# Antibody Design Against a Comamonas Helix-Turn-Helix Transcriptional Regulator

Target sequence: MTTEAINPIKLLSAKEVATTIGMSKSWIYDQIKKDKFPKPVRLGPQKTAWKLTDIADWVNTLPKEAAH

Starting antibody Fv, each chain numbered sequentially: VH: QVQLVQSGAEVKKPGSSVKVSCKASGGNIKNYLISWVRQAPGQGLEWMGWIFLYFDATNYAQKFQGRVIITADESSNTAYMELNSLKSEDTAVYYCAKRGSSSSSSSSSGWKEGFSIWGQGTMVTVSS VL: DIVLTQTPLSLPVSLGDQASISCRSSQSLDLLALLLFLHWYLQKPGQSPKLLIYKASNRFSGVPDRFSGSGSGTDFTLKISRVEAEDLGVYFCSQSGLFRPVTFGAGTKLELK

The two are predicted to dock like this:
Amino acid sequence: MTTEAINPIKLLSAKEVATTIGMSKSWIYDQIKKDKFPKPVRLGPQKTAWKLTDIADWVNTLPKEAAH
Amino acid sequence: QVQLVQSGAEVKKPGSSVKVSCKASGGNIKNYLISWVRQAPGQGLEWMGWIFLYFDATNYAQKFQGRVIITADESSNTAYMELNSLKSEDTAVYYCAKRGSSSSSSSSSGWKEGFSIWGQGTMVTVSS
Amino acid sequence: DIVLTQTPLSLPVSLGDQASISCRSSQSLDLLALLLFLHWYLQKPGQSPKLLIYKASNRFSGVPDRFSGSGSGTDFTLKISRVEAEDLGVYFCSQSGLFRPVTFGAGTKLELK
Repeated sequence: MTTEAINPIKLLSAKEVATTIGMSKSWIYDQIKKDKFPKPVRLGPQKTAWKLTDIADWVNTLPKEAAH
Repeated sequence: QVQLVQSGAEVKKPGSSVKVSCKASGGNIKNYLISWVRQAPGQGLEWMGWIFLYFDATNYAQKFQGRVIITADESSNTAYMELNSLKSEDTAVYYCAKRGSSSSSSSSSGWKEGFSIWGQGTMVTVSS
Repeated sequence: DIVLTQTPLSLPVSLGDQASISCRSSQSLDLLALLLFLHWYLQKPGQSPKLLIYKASNRFSGVPDRFSGSGSGTDFTLKISRVEAEDLGVYFCSQSGLFRPVTFGAGTKLELK
């Protein structure tokens, strides 16, 4: 592990998010419509991106085995 | 304790299809990313694809694209892998597997773990 | 696709020996861009594979501390400090990341001399 491996404010484009998680951009936006993927942050009127930490947090919300 | 129990061994002729089942217990299959992995006799492990009902999504290894269909039925808590146009080189043990551990021992990053739960395997033999 | 190359393919040992198995990936496994992780499995004859090490160095539940994993980038190693009879079998490395395709190394057979 390097001291620079994780940047909490690193921003990812839609293409970078798609590559990172292994799904298409269209799949990502479809999941946003279904409230199953984090919405991007706005950097300006036509400029959006995802925080790496928001993607990491989202992974932690994915369904787990039901408690018994 | 999650368990995956697979259907029994099958003998098939070249050109036919096989459909192997994988029944989950100890949880709801909708919440599992179920992968299929095969192993030809004396050979290594080969990933075929996955299904994740939570997203209504599948993904297939390029080698099997067009020949494999992975489905799941929430009401029976069962995943299926169908392989079409069988050839002798498709003779293998077929496994279903799930990433992560039980929720009680799993961290919030359980998706970053390997395949911790495997079915017992289903031998499919393709011969004339 | 990420190719994993294991060496050696066969590793004869005596009980009590230290064993070391290498796995090299065709691409760097980096926590920043791809979130790709390397895992190790043991498969005994007639059994399903069993997870030993996840995320390069974390022992899975119930795995003895004589197993250790290390490495980063392209080079990863599994070590067994003192081989026991129950450790014999075929070891596979594997890479996975979220919803990306999974790949496996060809396997290393740990067997008695």

All structures and binding effects described here come from computational prediction, not from laboratory measurement.

## The light-chain CDR-L1 loop

The first variant changes light-chain Leu32, which rests against target Ile6, to Val. Predicted affinity is about the same, so the starting design remains the incumbent, the best design so far. Val only grazes target Ala5, Ile6, Asn7 and Leu52, suggesting that leucine's extra reach matters little.

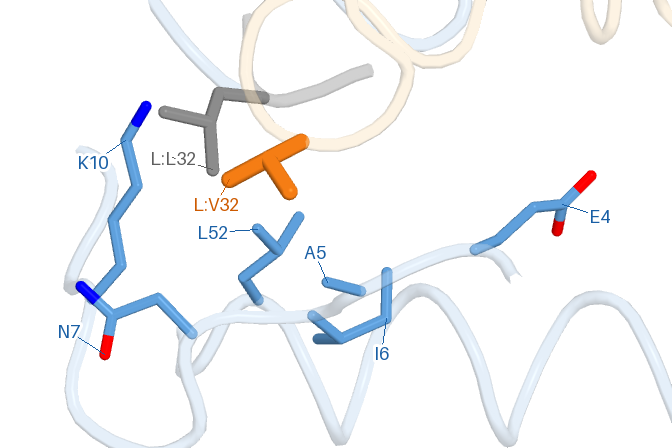
Light-chain Leu32 (gray) to Val (orange), with target residues in blue, including Ala5, Ile6, Asn7 and Leu52. Here and below, any dashes link polar atoms that lie close in one sampled model; the text follows the consensus of the predictions, so the two can differ.

The next variant pairs heavy-chain Asn31 to Asp, in CDR-H1, with light-chain Ala33 to Leu. Asn31 lies against target Pro63, and Ala33 hydrogen-bonds through its backbone to target Thr20. Affinity is expected to hold steady, and neither edit is kept. Asp still meets Pro63, while Leu retains the Thr20 bond, adds one between the backbones and reaches target Leu12. Light-chain Arg100 also gains target Gly22, but these additions bring no evident benefit.

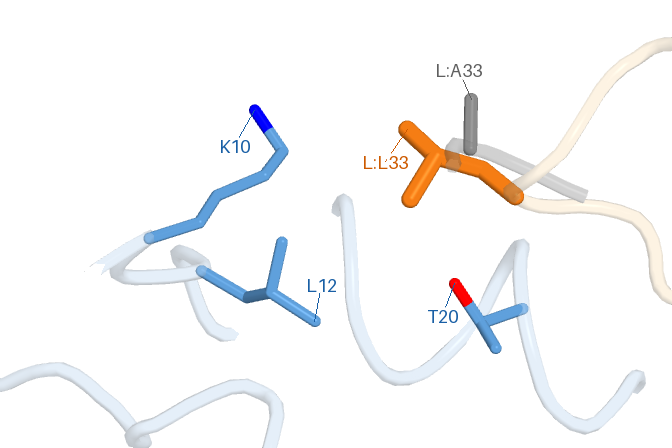
Light-chain Ala33 to Leu, with target Lys10, Leu12 and Thr20.

## The heavy-chain CDR-H2 loop

Heavy-chain Phe55 nestles among target Trp27, Gln31, Lys36, Trp58 and Leu62. Changing Phe55 to Lys is expected to reduce affinity sharply. The model cannot place this variant reliably. A flexible, charged side chain is probably a poor substitute for a flat ring in this largely hydrophobic patch.

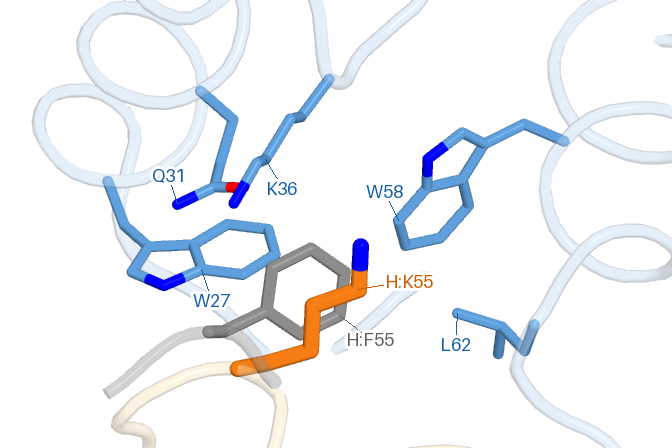
Heavy-chain Phe55 to Lys, with target Trp27, Gln31, Lys36, Trp58 and Leu62.

Its neighbor, heavy-chain Tyr54, leans on target Lys36 and Pro63 and makes a backbone hydrogen bond to Lys36. With Tyr54 changed to Lys, the antibody is predicted to bind far more weakly. No dependable binding geometry emerges. Lys could supply the same backbone bond, so the likelier causes are the missing ring and a positive charge beside Lys36.

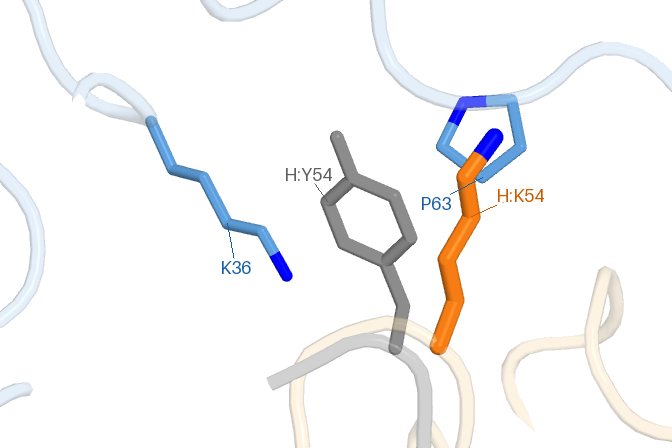
Heavy-chain Tyr54 to Lys, with target Lys36 and Pro63.

Heavy-chain Asn59 just brushes target Gly22. Editing Asn59 to Trp is expected to reduce affinity, and the incumbent stands. The variant's placement is uncertain, but the large indole ring may not fit beside this target loop.

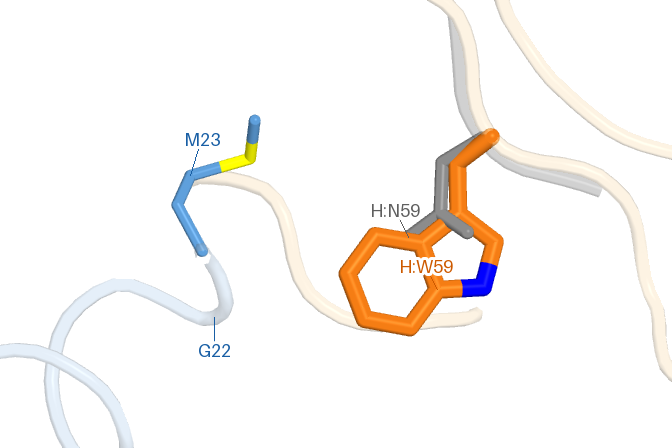
Heavy-chain Asn59 to Trp, with target Gly22 and Met23.

## CDR-L3 and the heavy-chain loops

Light-chain Gly97, in CDR-L3, has no consistent contact with the target. The Gly97 to Trp variant is predicted to bind more tightly and becomes the incumbent. Trp hydrogen-bonds to the backbone of target Thr20, a link that glycine has no side chain to make and that may explain the gain.

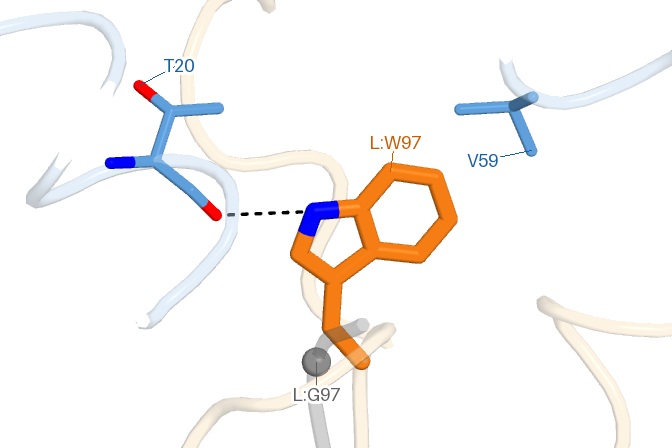
Light-chain Gly97 to Trp, with target Thr20 and Val59.

Heavy-chain Phe55, in its patch around target Trp27, Trp58 and Leu62, now changes to Asp. This edit is expected to reduce affinity greatly and is dropped. Again the complex cannot be modelled with confidence. Since both charges fare badly, the likely problem is losing the ring and placing any charge against nonpolar surface, even with target Lys36 nearby.

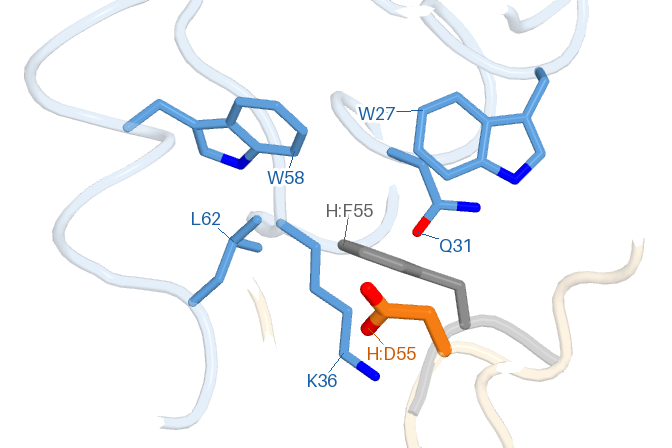
Heavy-chain Phe55 to Asp, laid onto the earlier design's pose, with target Trp27, Gln31, Lys36, Trp58 and Leu62.

Another variant combines heavy-chain Lys112 to His, in CDR-H3, with light-chain Leu35 to Phe, in CDR-L1. Neither original residue touches the target consistently. Together the edits are expected to enhance affinity, and both join Trp97 in the incumbent. Neither new residue makes steady contact either, and light-chain Arg100 loses its hydrogen bond to the target Thr19 backbone. The contacts do not explain the gain, and neither edit can be credited alone.

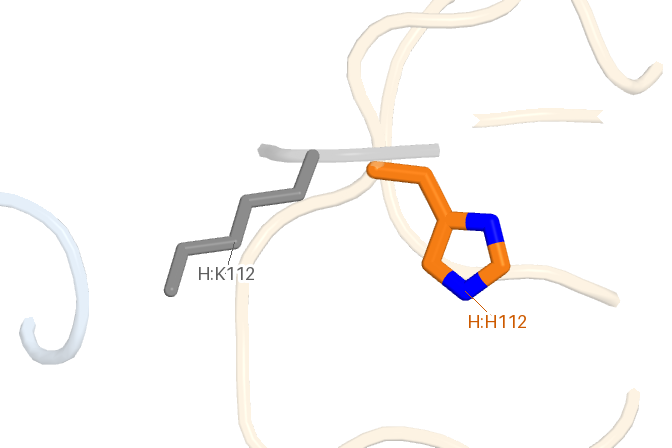
Heavy-chain Lys112 to His, with no target residue close enough to draw.

## The light chain around target Thr19 to Met23

Light-chain Leu31 sits against target Thr20. Shortening Leu31 to Val leaves predicted affinity essentially level, and Leu stays. Val scarcely reaches Thr20, so this contact appears dispensable.

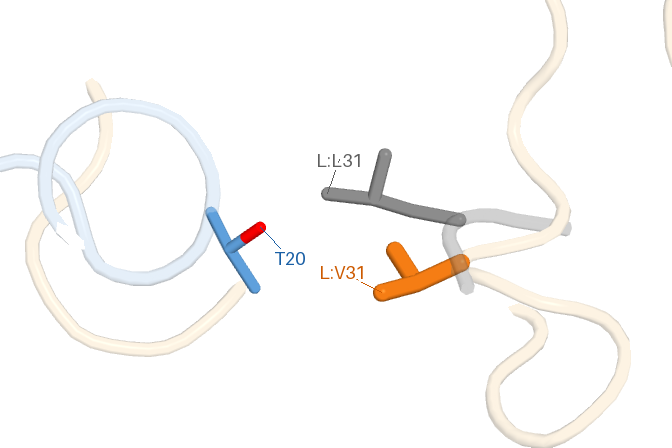
Light-chain Leu31 to Val, with target Thr20.

Light-chain Phe99 contacts target Ile21, Gly22, Met23, Trp27 and Trp58, and its backbone hydrogen-bonds to that of Ile21. A variant changing Phe99 to Thr is predicted to bind much more weakly. It has no trustworthy modelled position. Small, polar Thr probably cannot cover the hydrophobic surface that the ring fills.

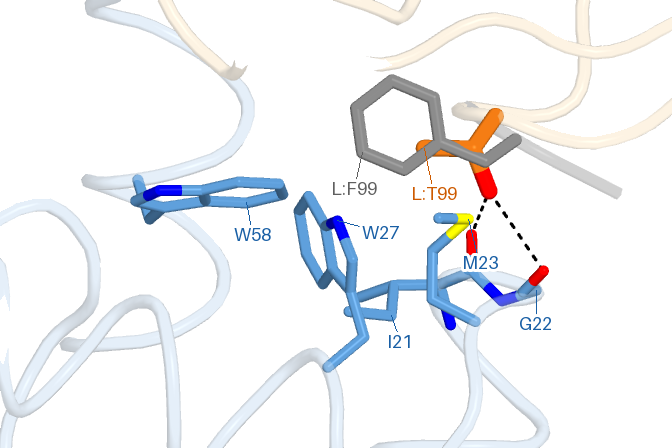
Light-chain Phe99 to Thr, with target Ile21, Gly22, Met23, Trp27 and Trp58.

Next door, light-chain Arg100 rests against target Thr20. Changing Arg100 to Tyr is expected to reduce affinity, so Arg is retained. Tyr hydrogen-bonds to the target Thr19 backbone and touches Thr19, Ile21 and Gly22, but the antibody shifts. Heavy-chain Trp50 loses target Met23, and light-chain Phe99 loses Gly22. The rigid ring seems to win local contacts at the expense of the wider fit.

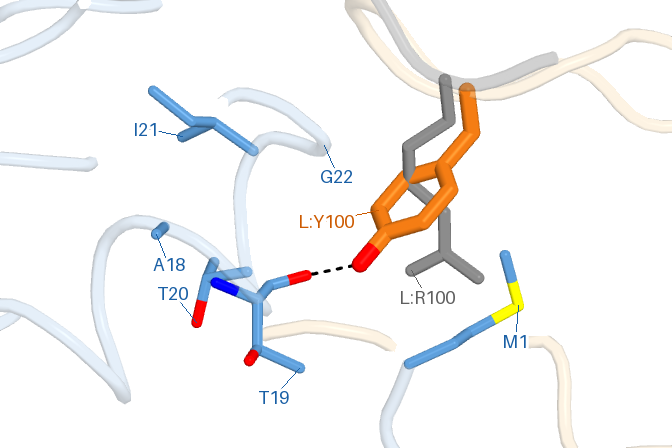
Light-chain Arg100 to Tyr, with target residues including Thr19, Thr20, Ile21 and Gly22.

In the incumbent, light-chain Leu32 now lies against target Leu12 and Thr20. Enlarging Leu32 to Phe makes little difference to predicted affinity and is not adopted. Phe meets target Lys10, Leu12 and Leu52, and light-chain Arg100 regains its Thr19 bond. Taken with the Val variant, this suggests that the position tolerates nonpolar side chains of various sizes.

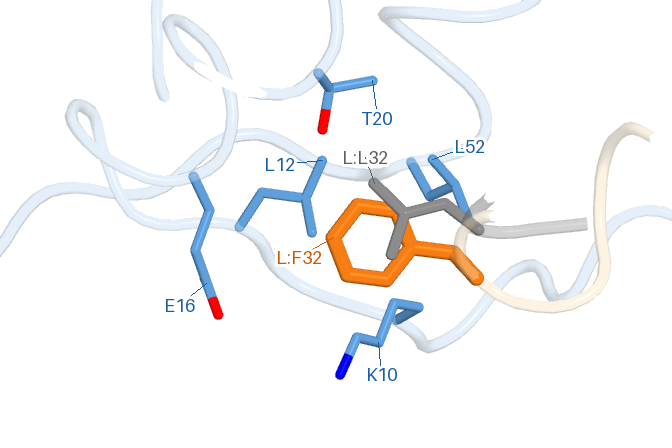
Light-chain Leu32 to Phe, with target residues including Lys10, Leu12, Thr20 and Leu52.

Light-chain Trp97 at this stage only skims target Thr20 and Ile21. Returning Trp97 to Gly is expected to enhance affinity, making this variant the incumbent. Gly just grazes Ile21, and light-chain Phe99 loses target Gly22, but light-chain Phe35 now settles against target Thr20, Leu52 and Ile55. Trp may have been useful beside the original residues but an obstacle once Phe35 arrived. An edit's value can depend on the rest of the design.

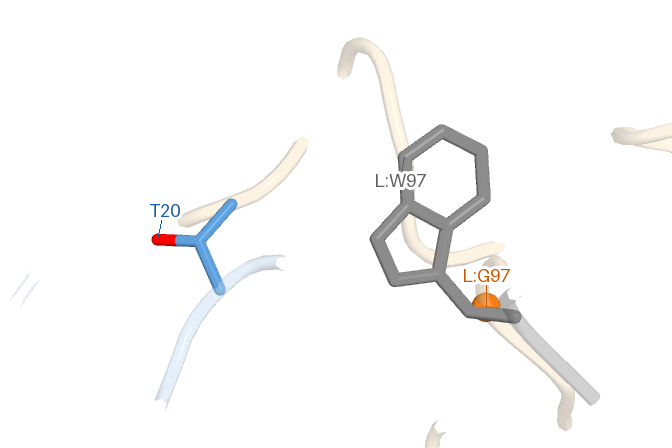
Light-chain Trp97 to Gly, with target Thr20.

Light-chain Leu31 now lacks any steady target contact. The Leu31 to Glu variant is predicted to bind about as tightly, so the incumbent is unchanged. Glu also stays clear of the target, which may be why its charge is tolerated. Elsewhere, light-chain Phe99 gains target Leu62, while heavy-chain Phe55 loses Gln31, light-chain Leu32 loses Thr20 and light-chain Phe35 loses Val59.

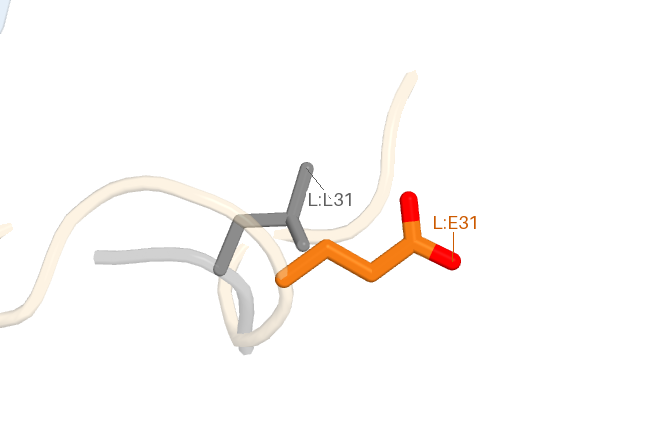
Light-chain Leu31 to Glu, with no target residue close enough to draw.

## The heavy chain near target Leu62 to Glu65

Heavy-chain Tyr32, in CDR-H1, touches target Glu65 in the starting design but has no regular partner in the incumbent. Changing Tyr32 to Leu has no clear effect on predicted affinity and is not carried forward. Leu finds no partner either, so the ring appears unnecessary here.

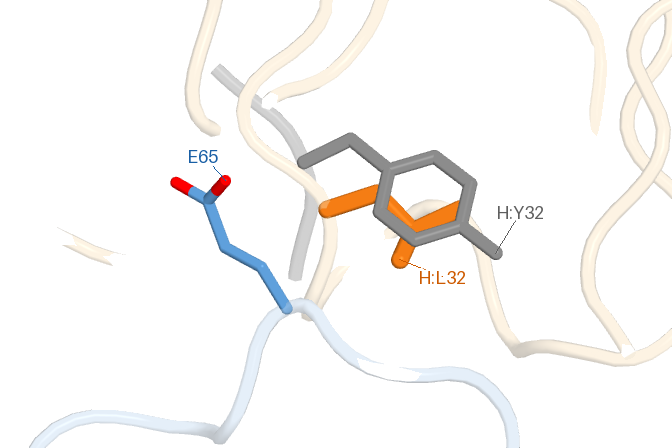
Heavy-chain Tyr32 to Leu, with target Glu65.

Heavy-chain Phe52, in CDR-H2, lies against target Pro63. With Phe52 changed to Trp, the antibody is predicted to bind far more weakly. Trp contacts target Leu62 instead, and the complex rearranges. Heavy-chain Tyr54 gains contact with target Lys36, heavy-chain Ser101 makes a backbone hydrogen bond to Glu65, and light-chain Phe99 reaches Trp27. Despite these additions, the larger ring probably forces a poorer overall fit.

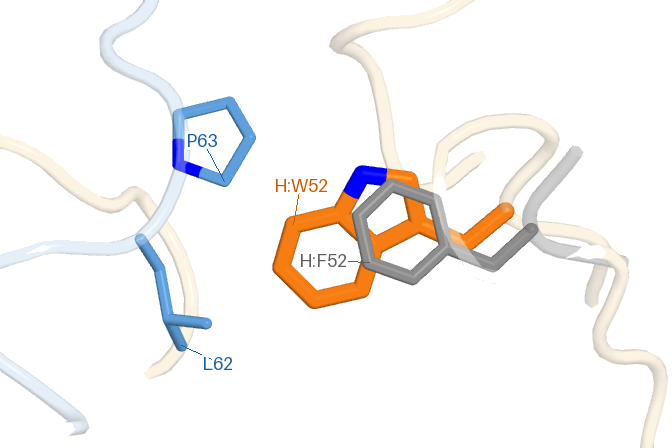
Heavy-chain Phe52 to Trp, with target Leu62 and Pro63.

## The whole interface

The best design carries heavy-chain Lys112 to His and light-chain Leu35 to Phe, with light-chain Gly97 restored. It is predicted to bind far more tightly than the start, though its modelled interface is only moderately confident.

Final sequence: VH: QVQLVQSGAEVKKPGSSVKVSCKASGGNIKNYLISWVRQAPGQGLEWMGWIFLYFDATNYAQKFQGRVIITADESSNTAYMELNSLKSEDTAVYYCAKRGSSSSSSSSSGWHEGFSIWGQGTMVTVSS VL: DIVLTQTPLSLPVSLGDQASISCRSSQSLDLLALFLFLHWYLQKPGQSPKLLIYKASNRFSGVPDRFSGSGSGTDFTLKISRVEAEDLGVYFCSQSGLFRPVTFGAGTKLELK

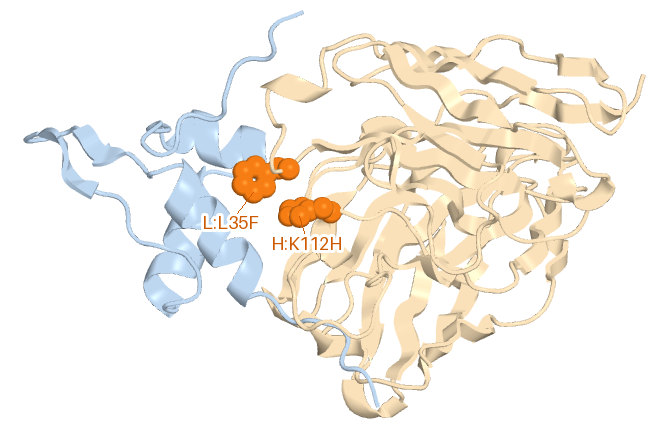
The final complex, with the target pale blue, the binder pale orange and side chains that differ from the start as orange spheres.

The predictions favor aromatic rings on the target's hydrophobic surface: heavy-chain Phe55 against Trp27, Trp58 and Leu62, and light-chain Phe99 against Ile21, Met23 and Trp58. They also favor heavy-chain Phe52 and Tyr54 beside target Pro63. Light-chain Phe35 covers target Thr20, Leu52, Ile55, Ala56 and Val59, and does best alongside Gly97, though it is tested only together with heavy-chain His112.

Other contacts in the final model go untested. Heavy-chain Trp111 and light-chain Leu98 offer nonpolar surface to target Val59, heavy-chain Trp50 meets Met23, heavy-chain Ser108 hydrogen-bonds to Asn60, and heavy-chain Lys98 forms a salt bridge with Glu65.

Light-chain positions 31 and 32 and heavy-chain position 32 appear tolerant. The predictions disfavor charge at heavy-chain position 55, Lys at heavy-chain 54, a small polar residue at light-chain 99, Tyr at light-chain 100, and bulky Trp at heavy-chain 52 or 59.